# Reshaping an antibody Fv against a TerB family protein

The target is a TerB family tellurite resistance protein from Cyanophyceae.

Target sequence: MDIQRPNAQPLSPDDELQLSKLKATIERAIADGRITSQELQSIKAVMWADGKVMPQELDLIRTLIHEKIAKDELIYEWY

Starting Fv, numbered sequentially along each chain: VH: EVQLQESGAELMKPGASVKISCKATGYNITFSFTEWIKQRPGHSLEWIGEIYPGLDMTYYNEKVKGKVTFTADASSNTAYMQLSSLTSEDSAVYYCARYDSERSYWGQGTTLTVSS VL: DIELTQSPATLSVTPGDSVSLSCRASQSVSNYLHWYQQKSHESPRLLIKYASTSMSGIPSRFSGSGSGTDFTLSINSVETEDFGVYFCQQSFSFPKTFGGGTKLDIK

The predicted pose of the binder on its target:
């Protein structure tokens, strides 16, 4: 009988909550196909709220902002 | 078409500093992550860190704390990595890279040689 | 740091053989495991992201599987252009880390 525990959880509940908050914040900001400098600062503030950044949070920035701007699906407005 | 062009090979003395450039074409570096990766001869790849200029975000591998600085210049669409206080352990090929959902794009590599 | 252990270190094969390359993580990385190919004197190239998703333009003979701590890159019917070094890389936690590589050599 194997006495070792099976696979560890991929993310902690607190980390999953943080990721969900970040995703919701980004989705609200990009809903109209535009993202402003002020909205980027709000996203950054949410990411750093607990003093750390996870790779999964950077993946959200890559998929929801970086790639969408590259495909002309999202427009950055510096106002 | 996306391309990354790095600066040429460097021969440096210990204690010096060097700045490696990564010029991007086909996309805007301000709204992309630029990755920096080190490869010493006969060794695996080592992640140095990444920068997203538009968010003023820079993340470094703890192992390079105080040695490496990332910057970017929007007008030239170029990312930079500066290495300071060079030692023989810094002799390596350095890559810049960018990923999207379809492909990875890599610079050709910059060979840095540090000799006394 | 999460350590990735690749085996074997070297794998010598004849073109047409099918092979499996192993990557084991020191702790679970979920599916945040990616595979790269590096040919001699070339930059690395991402083949497979998130354990099993092929990147655009990657031949169908490459496939990835696994989750948690044990991952496999499979190459069905190796071609001469496939010889080189293969690295796994995790992006589950910082710092991102690479395995030591498996060299695929002609027999």
């Amino acid at each position: 009988m194997d006495i070792q525990r099976p696979n560890a959880q991929p993310l902690s509940p607190d980390d999953e909550l943080q990721l969900s908050k970040l995703k919701a914040t980004i989705e609200r900001a990009i809903a109209d196909g535009r993202i402003t400098s002020q909205e980027l600062q709000s996203i950054k503030a949410v990411m750093w709220a607990d003093g750390k950044v996870m790779p999964q949070e950077l993946d959200l920035i890559r998929t929801l902002i970086h790639e969408k701007i590259a495909k002309d699906e999202l427009i950055y407005e510096w106002y | 078409e996306v391309q990354l062009q790095e600066s040429g090979a460097e021969l440096m003395k210990p204690g010096a500093s060097v700045k490696i450039s990564c010029k991007a074409t086909g996309y805007n570096i301000t709204f992309s992550f630029t990755e920096w990766i080190k490869q010493r001869p006969g060794h695996s790849l080592e992640w140095i860190g990444e920068i997203y200029p538009g968010l003023d975000m820079t993340y470094y591998n703890e192992k390079v704390k105080g040695k490496v600085t990332f910057t970017a210049d929007a007008s030239s669409n170029t990312a930079y990595m500066q290495l300071s206080s060079l030692t023989s352990e810094d002799s390596a090929v350095y890559y810049c890279a960018r990923y999207d959902s379809e492909r990875s794009y890599w610079g050709q590599g910059t060979t840095l040689t540090v000799s006394s | 740091d999460i350590e990735l252990t690749q085996s074997p270190a070297t794998l010598s094969v004849t073109p047409g053989d099918s092979v499996s390359l192993s990557c084991r993580a020191s702790q679970s990385v979920s599916n945040y495991l990616h595979w790269y190919q590096q040919k001699s004197h070339e930059s690395p190239r991402l083949l497979i992201k998130y354990a099993s998703t092929s990147m655009s333009g990657i031949p169908s003979r490459f496939s990835g599987s696994g989750s948690g701590t044990d991952f496999t890159l499979s190459i069905n019917s190796v071609e001469t252009e496939d010889f080189g070094v293969y690295f796994c890389q995790q992006s589950f936690s910082f710092p991102k880390t690479f395995g030591g590589g498996t060299k695929l050599d002609i027999k």

Nothing here comes from a binding experiment; every structure and every effect is a prediction.

## 1. VH 32 and 56, VL 92

Does changing VH Ser32 to Arg, VH Asp56 to Leu and VL Phe92 to Leu make the complex less stable? Yes, it is predicted to be less stable. Neither this mutant nor the starting design has a reliable position on the target, so contacts cannot say why. The starting design remains the baseline, the best design so far.

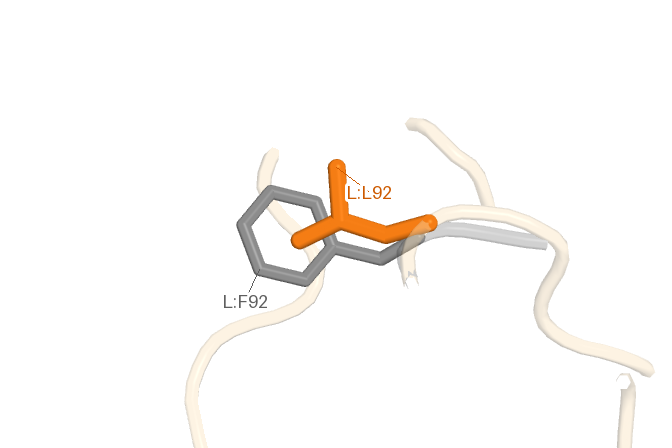
VL Phe92 to Leu, with the old binder overlaid on the new pose, the old side chain gray and the new one orange; target residues, blue in close-ups, are too distant to appear. Dashes in these pictures mark polar contacts in a single prediction; the discussion ignores those that don't recur across predictions.

## 2. VH 52, VL 92 and 96

Should we expect VH Tyr52 to Pro, VL Phe92 to Ser and VL Lys96 to Thr to boost binding? No, expect about the same binding. The Fv's placement is still uncertain, and the baseline stays.

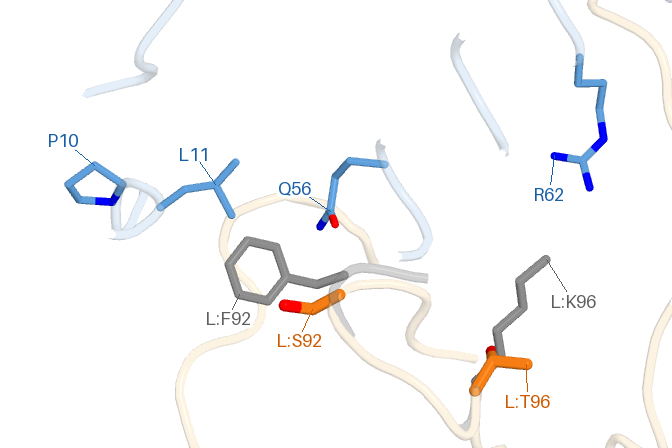
VL Phe92 to Ser and Lys96 to Thr, with target Pro10, Leu11, Gln56 and Arg62.

## 3. VH 52

After VH Tyr52 to Arg, how does the mutant compare with the baseline? It is predicted to bind worse. An aromatic ring in CDR-H2 gives way to a flexible, positively charged side chain, but without a trustworthy pose we cannot tie the decline to any contact.

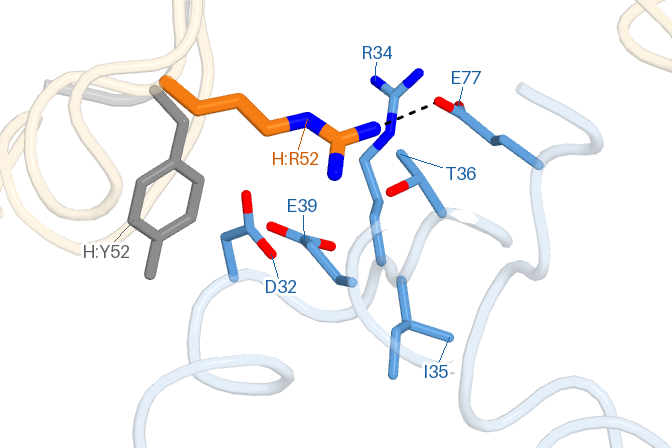
VH Tyr52 to Arg, with the old binder overlaid on the new pose, near target residues including Asp32, Arg34, Glu39 and Glu77.

## 4. VH 54, 99 and 100

Is it favourable to combine VH Gly54 to Tyr, Tyr99 to Arg and Asp100 to Glu? No, the prediction is unfavourable. These CDR-H2 and CDR-H3 replacements leave the binding mode unresolved, and none is kept.

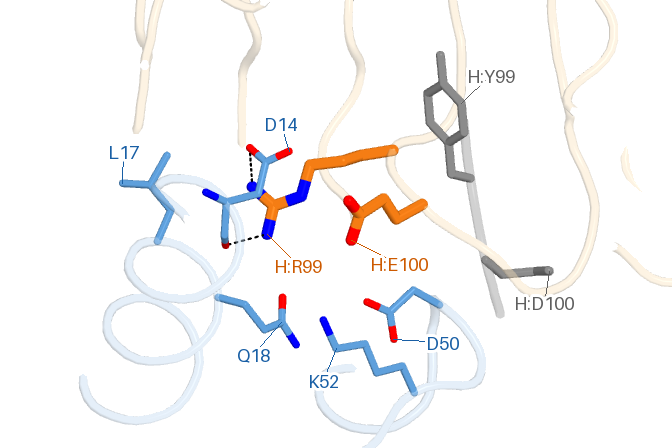
VH Tyr99 to Arg and Asp100 to Glu, with the old binder overlaid on the new pose, near target Asp14, Leu17, Gln18, Asp50 and Lys52.

## 5. VH 55 and 101, VL 94

Do VH Leu55 to Val, VH Ser101 to Tyr and VL Phe94 to Leu hurt binding? Yes, predicted binding suffers. Again there is no dependable interface to interpret, and the starting design stands.

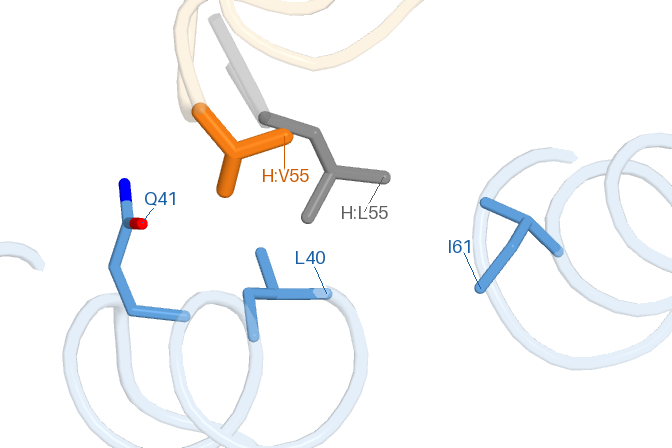
VH Leu55 to Val, with target Leu40, Gln41 and Ile61.

## 6. VH 31, VL 30 and 94

Can a mutant with VH Phe31 to Leu, VL Ser30 to Gly and VL Phe94 to Trp out-bind the baseline? Yes, it is predicted to, and it becomes the new baseline.

The Fv now takes up a well-defined pose. VH Leu31, in CDR-H1, rests against target Ile69 and Tyr76. VL Trp94, in CDR-L3, covers target Val53, Met54, Pro55 and Leu58, while VL Gly30 makes no lasting contact. Matching hydrophobic side chains to hydrophobic patches plausibly anchors the Fv, though no single replacement can take the credit.

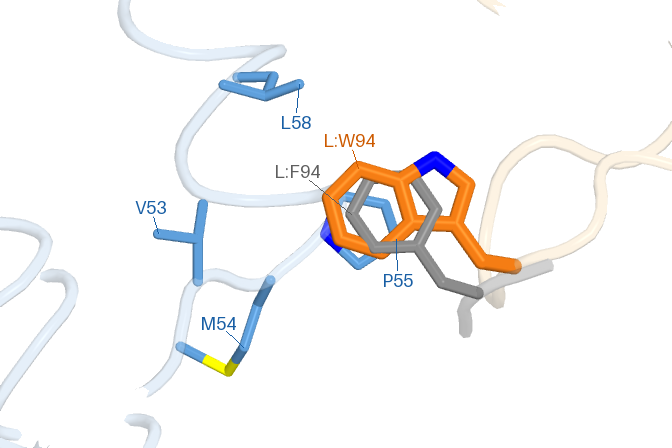
VL Phe94 to Trp, with target Val53, Met54, Pro55 and Leu58.

## 7. VH 32

Does VH Ser32 to Thr make the association less stable? Yes, the modelled association is far less stable, so serine stays.

VH Ser32 lies against target His66 and hydrogen-bonds to it. With threonine, the Fv can no longer be placed reliably. Threonine keeps the hydroxyl but adds a methyl branch, which may crowd this spot or distort CDR-H1.

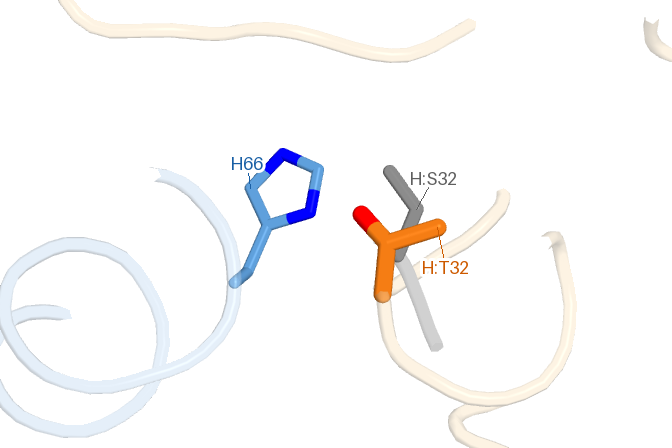
VH Ser32 to Thr, with target His66.

## 8. VH 33 and 58, VL 94

Should we expect a boost from VH Phe33 to Tyr, VH Thr58 to Ser and VL Trp94 to Phe? Yes, a large boost is predicted, and all three enter the baseline.

VH Phe33 touches target Leu58, Ile61 and Arg62, with a backbone hydrogen bond to His66; the tyrosine touches only Arg62. The restored VL Phe94 keeps target Pro55 and Leu58 but gives up Val53 and Met54. VH position 58 has no steady contact either way.

Nearby, VH Tyr52 leaves target Ile61 to lie against Leu58 and Arg62, hydrogen-bonding to the latter. The VH Ser32 hydrogen bond to target His66 and the VH Glu35 salt bridge to target Arg62 disappear. The new seating of VH Tyr52 may outweigh these losses.

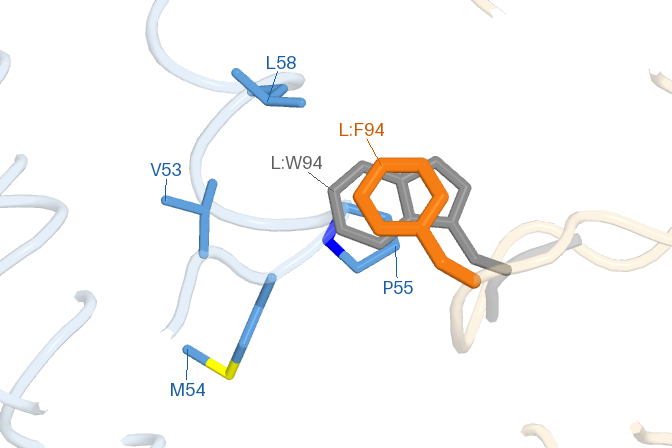
VL Trp94 to Phe, with target Val53, Met54, Pro55 and Leu58.

## 9. VH 33

Following VH Tyr33 to Phe alone, how does binding compare with the baseline? It is predicted to be far worse, so tyrosine is retained.

This reversal isolates the hydroxyl. Phenylalanine touches target Leu58, Ile61 and His66 as well as Arg62, yet VH Tyr52 loses its hold on target Leu58 and Arg62, hydrogen bond included. The hydroxyl probably helps arrange the neighbouring rings around the arginine. More contact at one residue need not make a better interface.

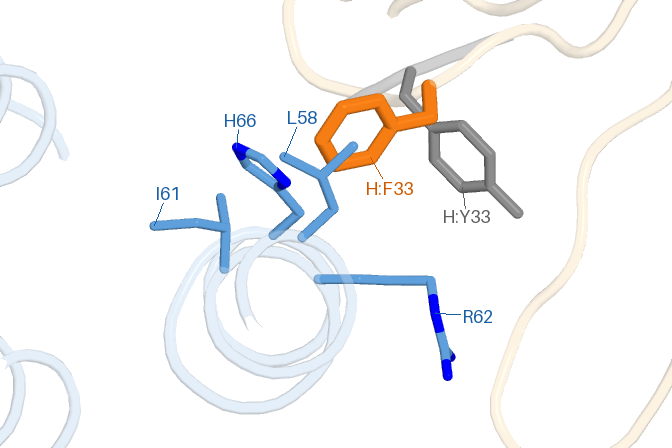
VH Tyr33 to Phe, with target Leu58, Ile61, Arg62 and His66.

## 10. VL 50

Is VL Tyr50 to Arg a favourable change? It is predicted to be neutral, and the baseline keeps tyrosine.

This CDR-L2 tyrosine hydrogen-bonds to target Asp59. Arginine might seem a natural partner for that acid, but it forms no persistent contact. The hydrogen bond therefore looks dispensable.

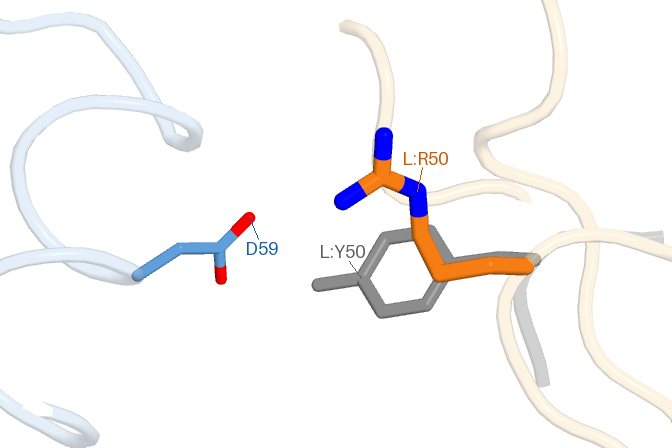
VL Tyr50 to Arg, with target Asp59.

## 11. VH 54

Does VH Gly54 to Leu hurt binding? No, it is predicted to help, and it joins the baseline.

Glycine only grazes target Gln41, whereas leucine reaches from CDR-H2 to target Leu40, His66 and Tyr76. VH Tyr33 gains a hydrogen bond to target Arg62 and contact with His66, and VH Glu35 regains its salt bridge to that arginine. Leucine seems to fill unused, largely hydrophobic space and settle its neighbours.

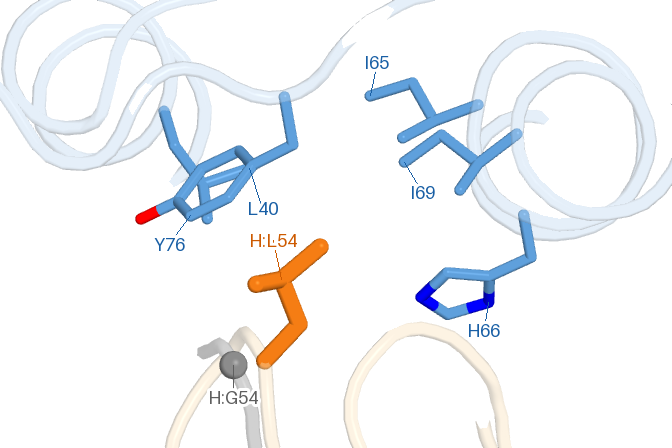
VH Gly54 to Leu, with target Leu40, Ile65, His66, Ile69 and Tyr76.

## 12. VH 55 and 99, VL 92

Can a mutant carrying VH Leu55 to Asp, VH Tyr99 to Leu and VL Phe92 to Tyr out-bind the baseline? No, it is predicted to fall far short, and it is dropped.

In the baseline, VH Leu55 leans on target Leu40 and Lys44, VH Tyr99 just brushes target Arg62, and VL Phe92 covers target Pro10 and Leu11. The mutant has no reliable pose. Putting aspartate against a greasy surface is a plausible cause, but the other replacements may contribute.

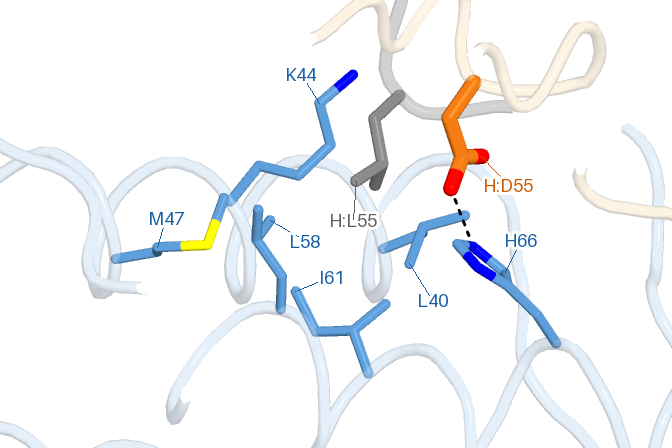
VH Leu55 to Asp, with target Leu40, Lys44, Met47, Leu58, Ile61 and His66.

## 13. VH 52, VL 92 and 94

Do VH Tyr52 to Phe, VL Phe92 to Met and VL Phe94 to Tyr destabilise the association? Yes, computed stability falls, and the baseline holds.

Both VL replacements preserve their contacts. VH Phe52 still lies against target Leu58 and Arg62 but lacks the hydroxyl that bonds to the arginine. VH Tyr33 and Glu35 also lose their polar links to it, although VH Leu55 picks up target Ile61. The weakened network around target Arg62 is a likely explanation.

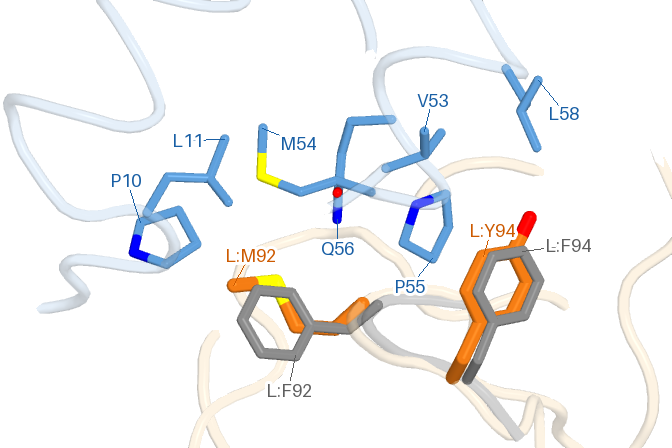
VL Phe92 to Met and Phe94 to Tyr, with target residues including Pro10, Leu11, Pro55, Gln56 and Leu58.

## 14. VH 101, VL 32 and 94

Should we expect VH Ser101 to Lys, VL Tyr32 to Glu and VL Phe94 to Tyr to boost binding? No, expect a decline, so none is carried forward.

Lysine keeps serine's backbone hydrogen bond to target Glu67, but loses the side-chain bond and brings positive charge near target Lys71. VL Glu32 adds a hydrogen bond to the existing contact with target Gln56, and VL Tyr94 touches the same residues as phenylalanine. VH Leu55 trades target Leu40 for Ile61, while VH Asp56 gains a backbone hydrogen bond to target Lys44.

VH Tyr33 and Glu35 again lose their polar links to target Arg62. The shared VL Phe94 to Tyr is thus a suspect, alongside charge repulsion, though neither is isolated.

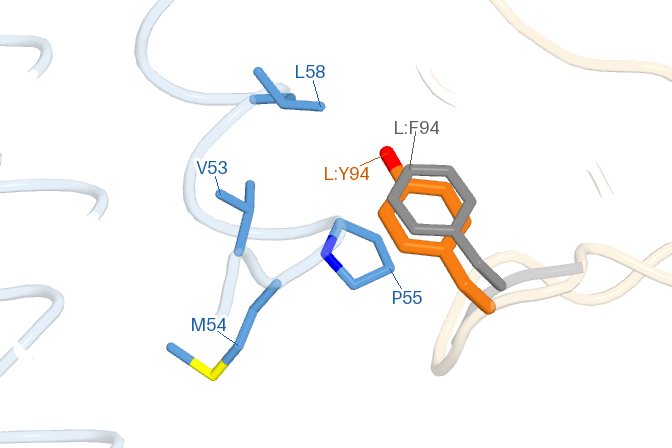
VL Phe94 to Tyr, with target Val53, Met54, Pro55 and Leu58.

## 15. VH 33 and 100, VL 92

After VH Tyr33 to Trp, VH Asp100 to Ala and VL Phe92 to Tyr, how does the mutant compare with the baseline? It is predicted to bind far worse and is set aside.

Alanine removes a negative charge that sits close to target Glu67, yet the whole pose becomes uncertain. Tryptophan may be too bulky for tyrosine's place against target Arg62 and His66, or the hydroxyl of VL Tyr92 may suit target Pro10 and Leu11 poorly. These possibilities cannot be separated.

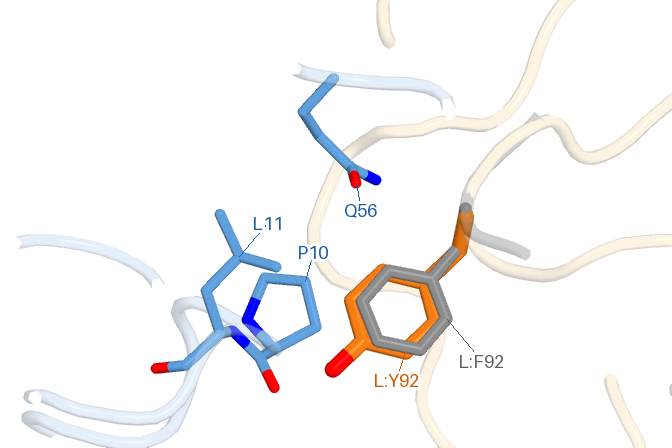
VL Phe92 to Tyr, with the mutant overlaid on the baseline pose, near target Pro10, Leu11 and Gln56.

## What this target wants from a binder

The best design is mutant 11, predicted to bind far better than the start. It carries VH Phe31 to Leu, Phe33 to Tyr, Gly54 to Leu and Thr58 to Ser, plus VL Ser30 to Gly.

Final sequence: VH: EVQLQESGAELMKPGASVKISCKATGYNITLSYTEWIKQRPGHSLEWIGEIYPLLDMSYYNEKVKGKVTFTADASSNTAYMQLSSLTSEDSAVYYCARYDSERSYWGQGTTLTVSS VL: DIELTQSPATLSVTPGDSVSLSCRASQSVGNYLHWYQQKSHESPRLLIKYASTSMSGIPSRFSGSGSGTDFTLSINSVETEDFGVYFCQQSFSFPKTFGGGTKLDIK

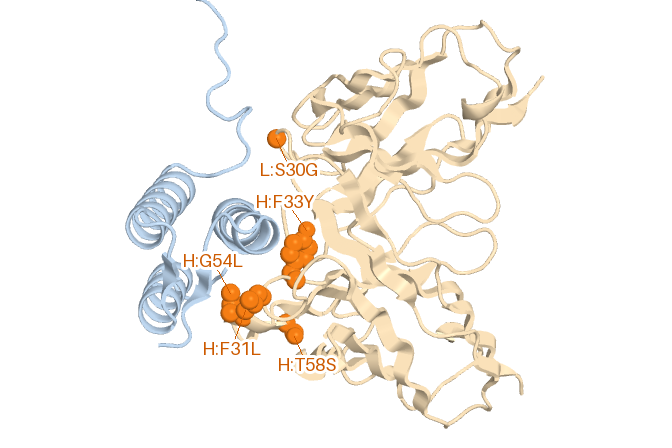
The final complex, with the target pale blue, the binder pale orange and side chains that differ from the start as orange spheres.

The predictions favour surrounding target Arg62 with tyrosines and acids: VH Tyr33 and Tyr52 supply rings and hydrogen bonds, while VH Glu35 and Glu50 form salt bridges.

Around that centre, they favour hydrophobic side chains. VH Leu31, Leu54 and Leu55 together cover target Leu40, Ile69, Tyr76 and Trp78. VH Met57 and Tyr59 meet target Met47, Trp48, Val53 and Leu58. VL Phe92 covers target Pro10 and Leu11, and VL Phe94 covers target Pro55 and Leu58. Single replacements give the clearest support to VH Tyr33 and Leu54, whereas VL position 50 tolerates arginine.

The predictions argue against threonine at VH 32 and phenylalanine at VH 33. More tentatively, since the evidence comes from combined replacements, they favour keeping the hydroxyl at VH 52 and avoiding charge at VH 55 or 101, tryptophan at VH 33, and tyrosine at VL 92 or 94.